The target is a response regulatory domain-containing protein from Flavobacteriales.

Target sequence: MEILVVDDNKDICQLIENILLSEGYDVESCFNPLQFSSIIKDHKPKLIITDLLMSGYDGRTLTKEIKGNAETESIKIMMMSAHPDAKKLSEKAGVDDFLTKPFEIDDLVSKVEFLLK

Starting minibinder: SMSPEARRFRDKMLALLDSIQHNLNKEASPALQQEIAAFVAEMKAILRTTPGLAIRAVKREILSGMFDGIQDLHMRAAAEAEERRAAQQ

Modelled complex:
């Protein structure tokens, strides 16, 4: 796949997946935090869209693991969150872009297009 | 007649709306459950009344409306659950 959507909220992930599929991207979702690292290592997507806070897992930890590994550091990461301080927290973790919830589909699509140039 | 692609999209979105309502109702107050039901019914009506030939042209708008509404409902359900937990402390 070209894009991996990582979130424990299955309904939101499926909506994002369908939106990006309708735009012509090769997209898959992962809902199980225990599988994130292996899926990313095995498939090496070009872009990961992750939530900041997931049940039992922190998207910032995922970001630091990816950016700290030479084999995966080139993968683009976009963080999503409703948290008031999420932009600052995401910048410290090293994300490539950020979406504040609630967000518009056009903003999602535009940021994906830019990151995958 | 409706193209197989348009039918598949409609059926997928109808099933997704059912799943969303089921999952949101686990965390939602009775009042919010009524709003979720109204939103789901509205989106289902749009999906069922949109002509099959028009679905390709309005797919993005349908997905946008679903996404905007579901984002709002998820955030509100989470806020209610957090308030209930805080009130129990």
């Amino acid at each position: 796949m070209e894009i991996l959507v990582v979130d424990d909220n299955k309904d939101i992930c499926q909506l994002i997946e369908n939106i990006l599929l309708s735009e012509g991207y090769d997209v898959e979702s992962c809902f199980n935090p225990l599988q994130f690292s292996s899926i990313i290592k095995d498939h090496k997507p070009k872009l990961i869209i992750t939530d900041l806070l997931m049940s039992g897992y922190d998207g910032r930890t995922l970001t630091k693991e990816i950016k700290g590994n030479a084999e995966t550091e080139s993968i683009k990461i976009m963080m999503m969150s409703a948290h008031p301080d999420a932009k600052k927290l995401s910048e410290k973790a090293g994300v490539d872009d950020f979406l504040t919830k609630p967000f518009e589909i056009d903003d999602l699509v535009s940021k994906v297009e830019f990151l995958l140039k | 007649s409706m193209s197989p692609e348009a039918r598949r999209f409609r059926d997928k979105m109808l099933a997704l709306l059912d799943s969303i309502q089921h999952n949101l109702n686990k965390e939602a107050s009775p009042a919010l459950q009524q709003e979720i039901a109204a939103f789901v019914a509205e989106m289902k009506a749009i999906l069922r009344t949109t002509p099959g030939l028009a679905i390709r042209a309005v797919k993005r708008e349908i997905l946008s409306g679903m996404f905007d509404g579901i984002q709002d409902l998820h955030m509100r359900a989470a806020a209610e659950a957090e308030e209930r937990r805080a009130a129990q402390q």

All structures and binding outcomes here are computed predictions, not measurements.

The first candidate is S64R, in the binder's helix 3, where Ser64 only grazes the target's Ile105. Predicted target binding is enhanced in this mutant, so it becomes the parent, the design that further replacements are made on and compared with. Arg64 lies against Ile105 and forms a salt bridge with the target's Asp106, which the binder's Arg60 gives up. Arginine probably suits this spot because its long stem covers a hydrophobic residue while its charged tip reaches the neighboring acid.

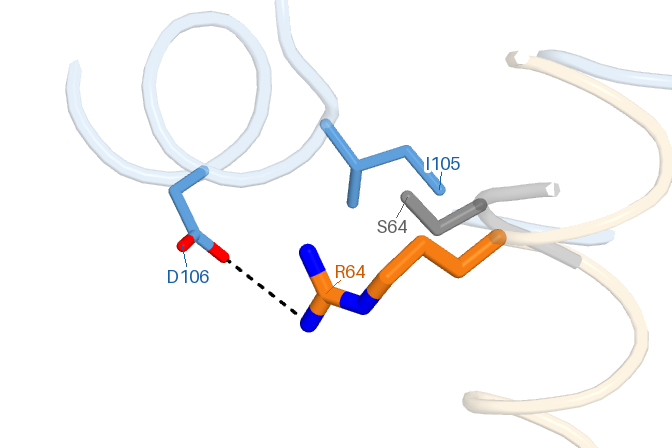
S64R, with the old side chain in gray, the new one in orange, and target residues Ile105 and Asp106 in blue. Throughout, dashed lines are the polar contacts of just the one model drawn; the discussion ignores those that don't recur across predictions.

Next door, L63K replaces a leucine resting on the target's Asn18 and Ile19. The predicted binding verdict is worse, and Leu63 stays. Lys63 touches Ile19 and Ile105 of the target, hydrogen-bonds to Ser22 and pairs with Glu23, while the binder's Met66 comes off target Leu15. The new polar contacts likely fail to repay the cost of putting a charge where leucine fits against hydrophobic surface.

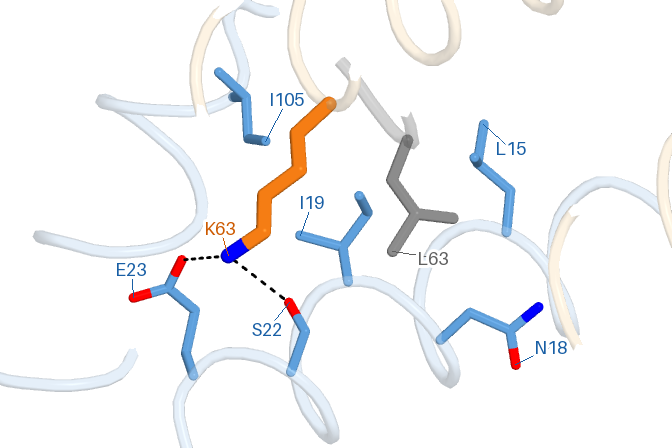
L63K among target residues Asn18, Ile19, Ser22, Glu23 and Ile105.

R64I exchanges the arginine that contacts the target's Ile105 and Asp106 for a branched hydrophobic residue. It is predicted to make the binder less potent than the parent, so Arg64 is kept. Ile64 still meets Ile105 but cannot pair with Asp106, which returns to the binder's Arg60. This suggests that hydrophobic contact alone does not account for arginine's advantage.

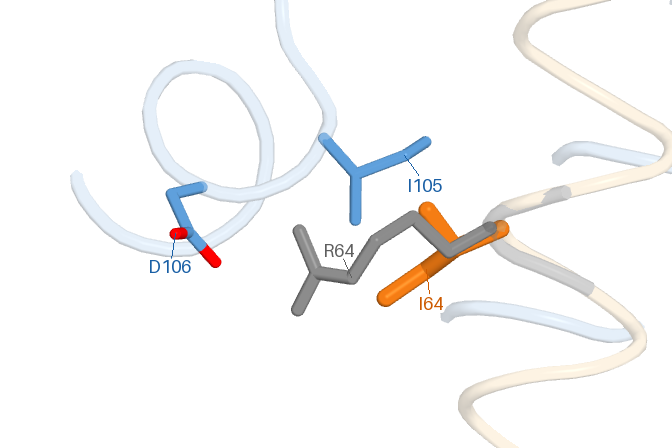
R64I beside the target's Ile105 and Asp106.

In helix 1, M13N changes a methionine that leans on the target's Asn18. With this replacement, the binder is expected to bind about as strongly as before, and the parent is unchanged. Asn13 hydrogen-bonds to Asn18, so one modest interaction seems to stand in for another.

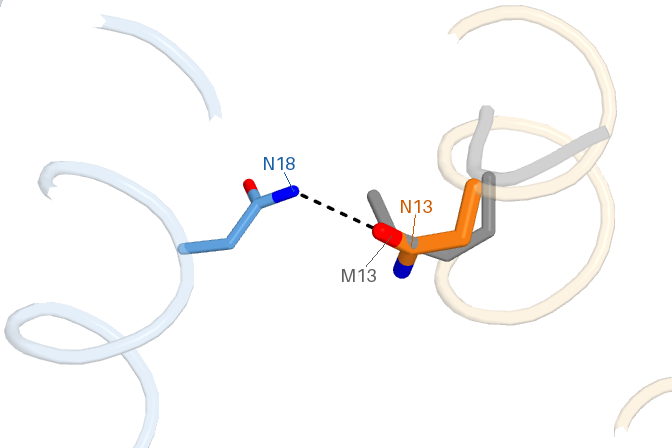
M13N next to target Asn18.

Q71K alters a helix 3 glutamine that sits against the target's Pro102 and hydrogen-bonds to the backbone of Phe103. The mutant shows diminished binding in the prediction and is set aside. Lys71 keeps the proline contact and adds a salt bridge to target Glu104, but loses the backbone bond. A well-placed hydrogen bond to this loop is apparently worth more than the new charge pair.

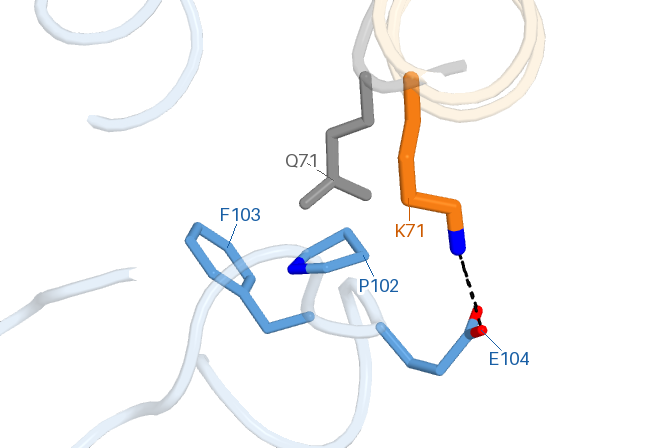
Q71K at the target's Pro102, Phe103 and Glu104.

L16Y puts an aromatic ring where the binder's Leu16 nestles against the target's Gln14 and Leu15. The computed verdict on binding is much worse, so Leu16 remains. Tyr16 keeps both contacts and hydrogen-bonds to the target backbone at Asp11 and Leu15. However, the binder's Ser19 loses its bond to target Asp11, and Met66 its contact with target Leu15. The larger side chain may be wedging its neighbors out of position.

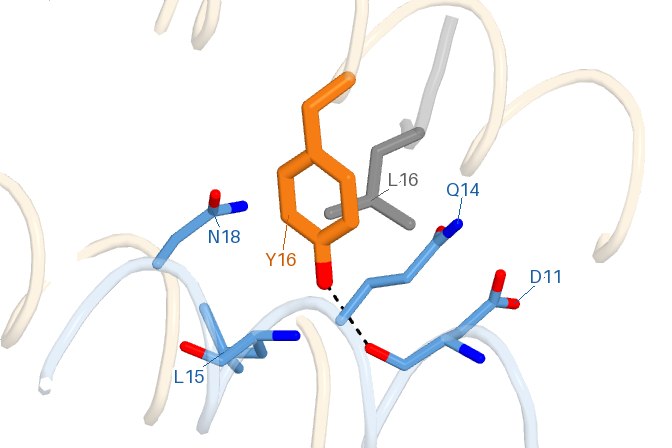
L16Y with target residues Asp11, Gln14, Leu15 and Asn18.

Q71L returns to the glutamine that meets the target's Pro102 and Phe103 backbone, this time with a nonpolar side chain. The prediction is a less potent binder than the parent, and Gln71 is retained. Leu71 touches Pro102, but its side chain cannot form a hydrogen bond. Lysine and leucine lose the same backbone bond, which points to it as the reason glutamine is preferred.

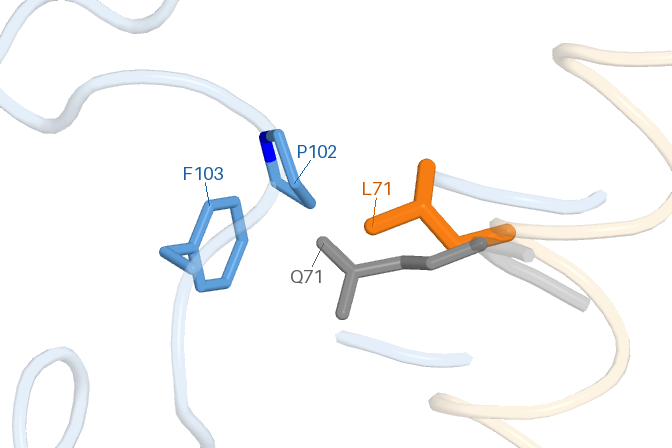
Q71L near Pro102 and Phe103 of the target.

The next candidate combines L16F and F67R. In the parent, Leu16 contacts the target's Gln14 and Leu15, and Phe67 covers a hydrophobic target patch of Leu15, Ile19, Phe103 and Ile105. Edited this way, the binder is expected to bind less strongly, and neither replacement is kept. Phe16 holds the same partners as leucine. Arg67 gains a bond to the Phe103 backbone and a salt bridge with target Glu104, but leaves Ile19. A charge on that greasy patch could be costly, as could extra bulk at position 16, and this pair cannot separate the two.

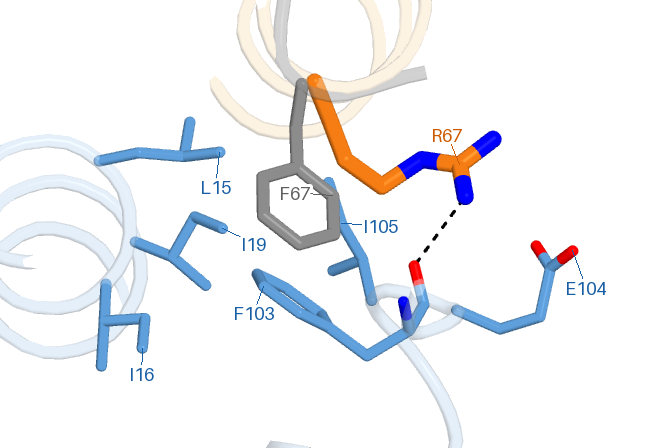
F67R amid target residues Leu15, Ile19, Phe103, Glu104 and Ile105.

I20Y and R60E also come together, replacing an isoleucine that lies against the target's Asp11 and an arginine paired with its Glu23. Predicted binding is greatly diminished for the double mutant, and the parent stands. No reliable bound arrangement emerges, so there are no new contacts to read. Glu60 might be repelled by the target's Glu23 and Asp106, and Tyr20 might not fit, but both ideas are conjecture.

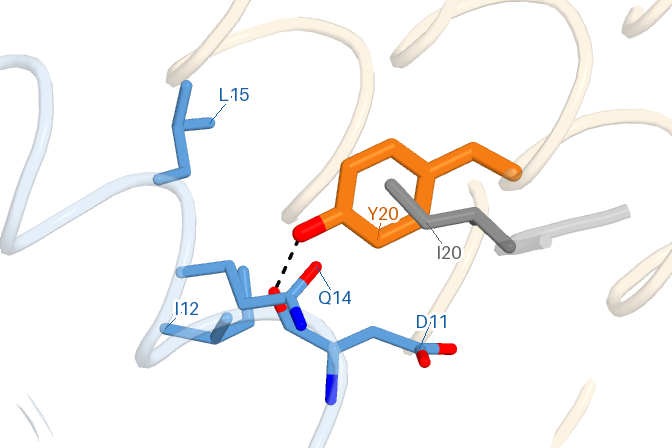
I20Y shown with the target's Asp11, Ile12, Gln14 and Leu15.

I20R changes only the isoleucine that touches target Asp11. The modelled binding verdict is far worse, and Ile20 stays. Arg20 forms a salt bridge with Asp11 and a hydrogen bond with target Asn9, while the binder's Met75 slips off target Pro102. These contacts do not readily explain so large a drop, though stripping water from the charged groups may contribute.

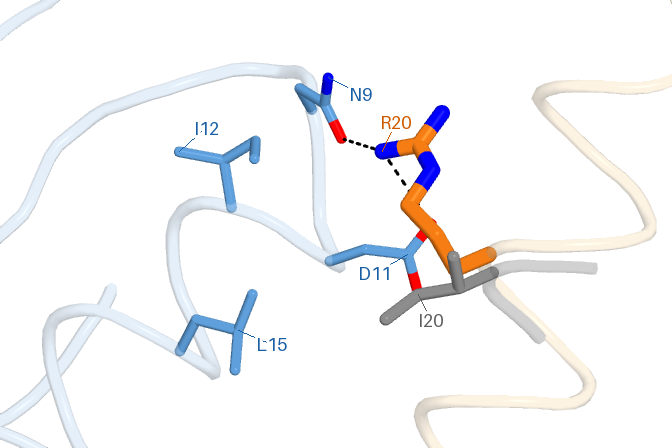
I20R alongside target residues Asn9, Asp11, Ile12 and Leu15.

Another candidate pairs D11N with F67L. The binder's own Asp11 has no lasting contact with the target, while Phe67 sits on the target's Leu15, Ile19, Phe103 and Ile105. Together the replacements are predicted to render the binder more potent, and both pass into the new parent.

Asn11 makes no consistent target contact either, and Leu67 keeps the patch apart from Leu15. The binder's Arg60 now reaches target Asp106 and Val109, and its Gln71 settles against Phe103. The smaller leucine may let helix 3 seat better, or removing a negative charge may help against an acidic target surface. Neither replacement can take the credit alone.

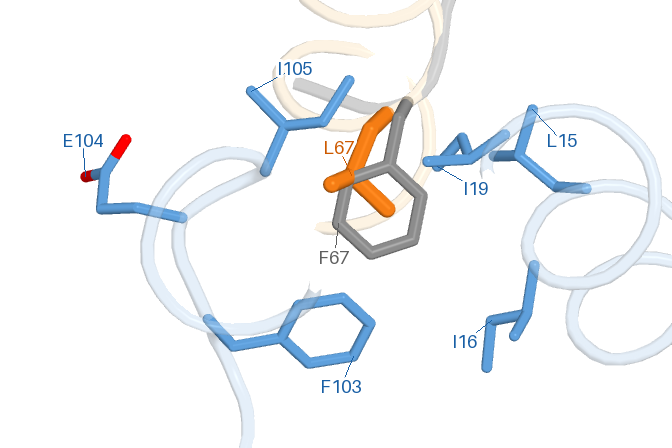
F67L with the target's Leu15, Ile19, Phe103 and Ile105.

N23E replaces a helix 1 asparagine that hydrogen-bonds to the target's Asp11. With this change the binder is predicted to bind less strongly, so Asn23 is kept. Glu23 hardly reaches Asp11, probably because a hydrogen-bond donor has become an acid facing another acid.

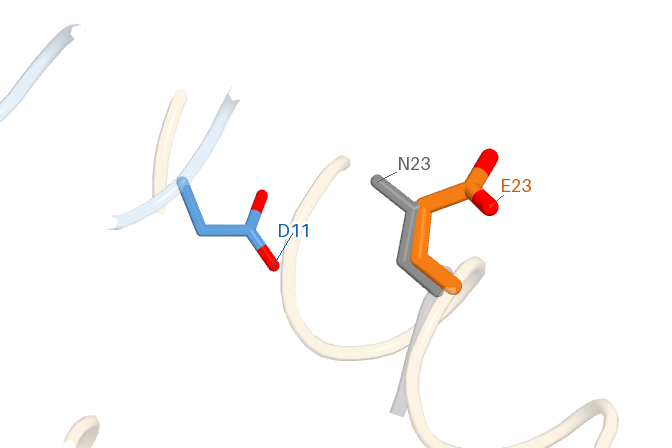
N23E opposite target Asp11.

M13N is now tried on the current parent, where Met13 still rests on the target's Asn18. The mutant's computed binding is roughly preserved, and the parent keeps methionine. Asn13 again hydrogen-bonds to Asn18, while the binder's Lys59 gains a bond to the backbone of target Ser22 and Met66 leaves target Leu15. The trade looks about even in both backgrounds.

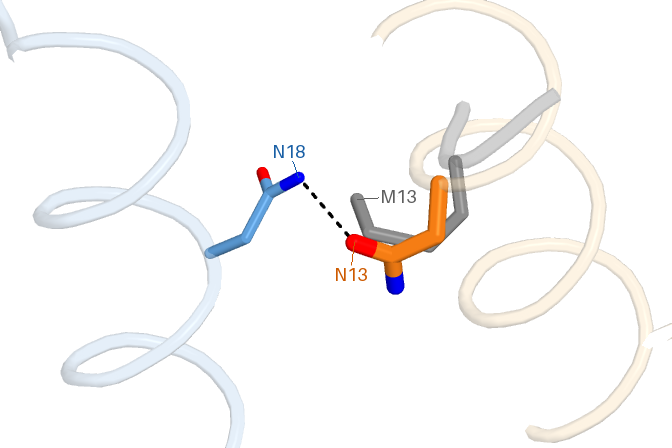
M13N and the target's Asn18.

I20R is also repeated on this parent, again replacing the isoleucine against target Asp11. The predicted verdict is weaker binding, and the candidate is dropped. Arg20 makes the same links to the target's Asn9 and Asp11 as before, and this time the binder's Leu67 loses touch with target Ile19. In both backgrounds a helix 3 contact disappears, hinting that accommodating arginine shifts how the binder sits.

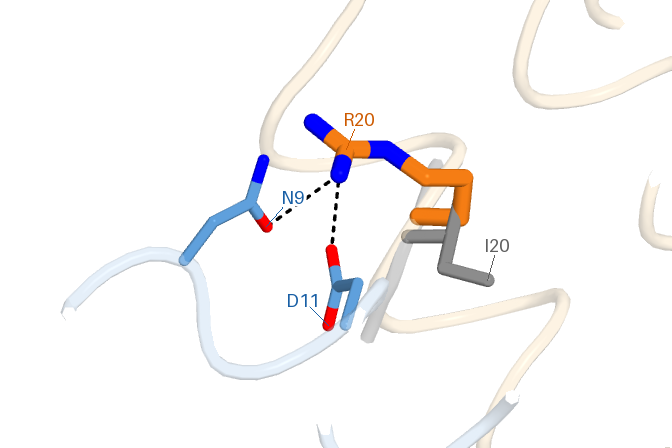
I20R near Asn9 and Asp11 of the target.

I70F enlarges a helix 3 residue whose only target partner is Leu15. The replacement is predicted to make the binder more potent than the parent, and it is carried forward. Phe70 keeps Leu15 and extends over the target's Asp11 and Ile12. The ring probably fills space along the target helix that isoleucine leaves open.

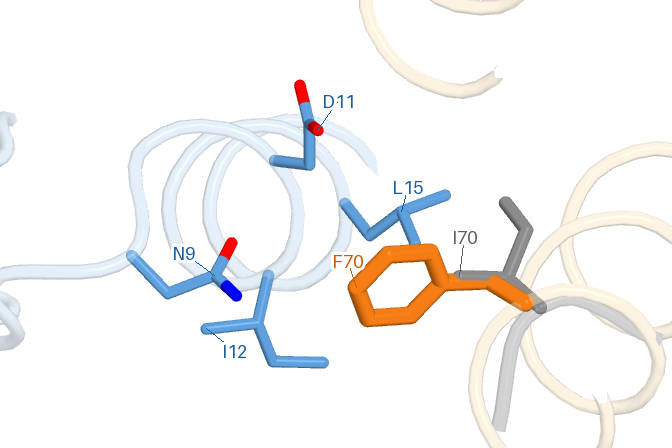
I70F beside target residues Asn9, Asp11, Ile12 and Leu15.

M13T and R60N shorten two side chains at once. Met13 touches the target's Asn18, while Arg60 forms salt bridges with its Glu23 and Asp106 and lies against Val109. So edited, the binder is expected to bind less strongly, and both replacements are left behind. Thr13 has no stable target contact, and Asn60 hydrogen-bonds to target Ser22 and Glu23. Losing the salt bridges and the reach to Val109 is a plausible cause, but the lost contact at position 13 may matter too.

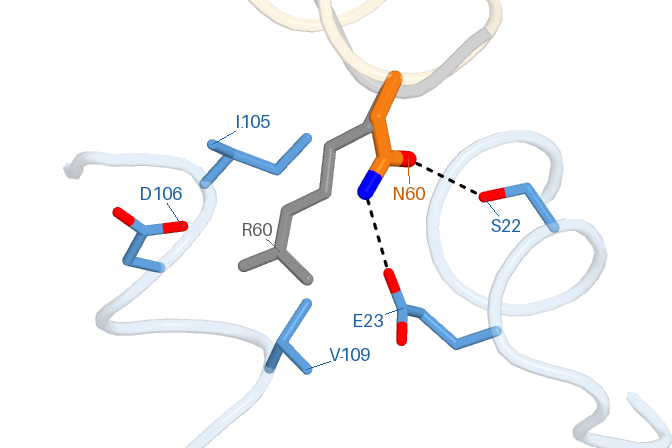
R60N among the target's Ser22, Glu23, Ile105, Asp106 and Val109.

I20V trims one carbon from the isoleucine resting on target Asp11. Modelled binding is diminished in this mutant, so Ile20 remains. Val20 still touches Asp11, and the contacts offer no clear explanation. Since arginine also fares worse here, the site may need something close to isoleucine's size and shape.

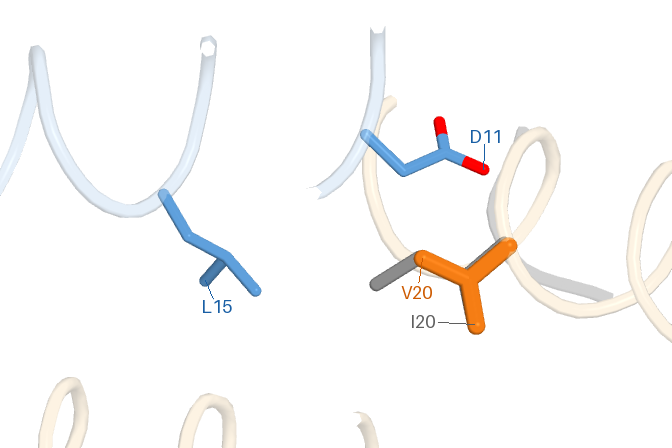
I20V with target residues Asp11 and Leu15.

R60Y is combined with F70V. In the parent, Arg60 engages the target's Glu23, Asp106 and Val109, and Phe70 spans its Asp11, Ile12 and Leu15. The predicted binding verdict is about steady, and the parent is retained. Tyr60 lies across target Glu23, Ile105 and Val109 and hydrogen-bonds to Asp106, whereas Val70 reaches only Leu15. A gain at position 60 might offset a loss at 70, but neither replacement is tested alone.

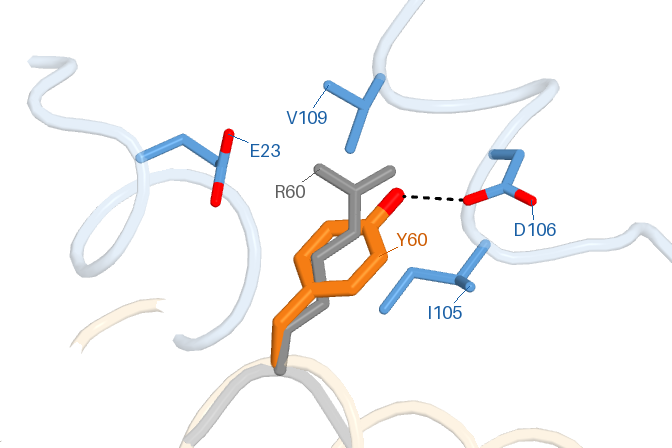
R60Y against the target's Glu23, Ile105, Asp106 and Val109.

The best design overall is the I70F candidate, which carries D11N, S64R, F67L and I70F. It ranks far above the start in predicted binding, and its interface is modelled with confidence.

Its sequence: SMSPEARRFRNKMLALLDSIQHNLNKEASPALQQEIAAFVAEMKAILRTTPGLAIRAVKREILRGMLDGFQDLHMRAAAEAEERRAAQQ

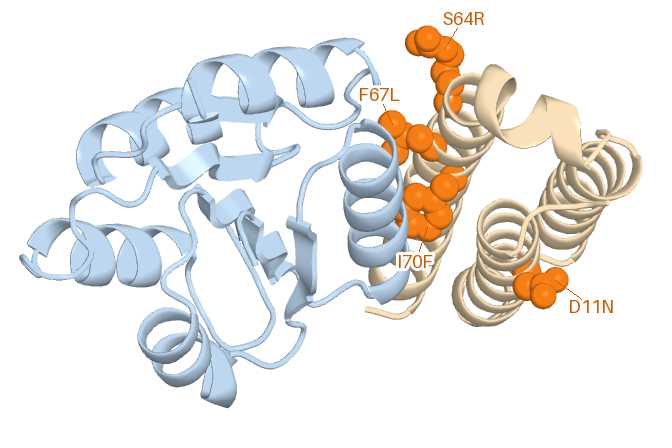
The whole final complex, with the target in pale blue, the binder in pale orange and the side chains that differ from the start as orange spheres.

For this target, the predictions favor a hydrophobic center on the binder. Leu16, Leu63, Met66, Leu67 and Phe70 together cover the target's Ile12, Leu15, Ile19, Phe103 and Ile105. An aromatic ring is favored at position 70, while leucine at 67 is supported only in combination with D11N.

Around that center, they favor specific polar partners: the binder's Ser19 and Asn23 hydrogen-bonding to target Asp11, with Ile20 alongside, and its Gln71 bonding to the backbone of target Phe103. The target's acidic Glu23 and Asp106 are met by Arg60, with Arg64 also pairing with Asp106. Tyrosine may be workable at binder position 60, and position 13 accepts methionine or asparagine about equally.

On the binder, the predictions argue against lysine at 63, isoleucine in place of Arg64, tyrosine at 16, arginine or valine at 20, an acid at 23, and replacements that give up the backbone bond at 71. They favor a new salt bridge where it comes with a good fit, as at 64, but not where it replaces a well-seated hydrophobic residue or that backbone bond.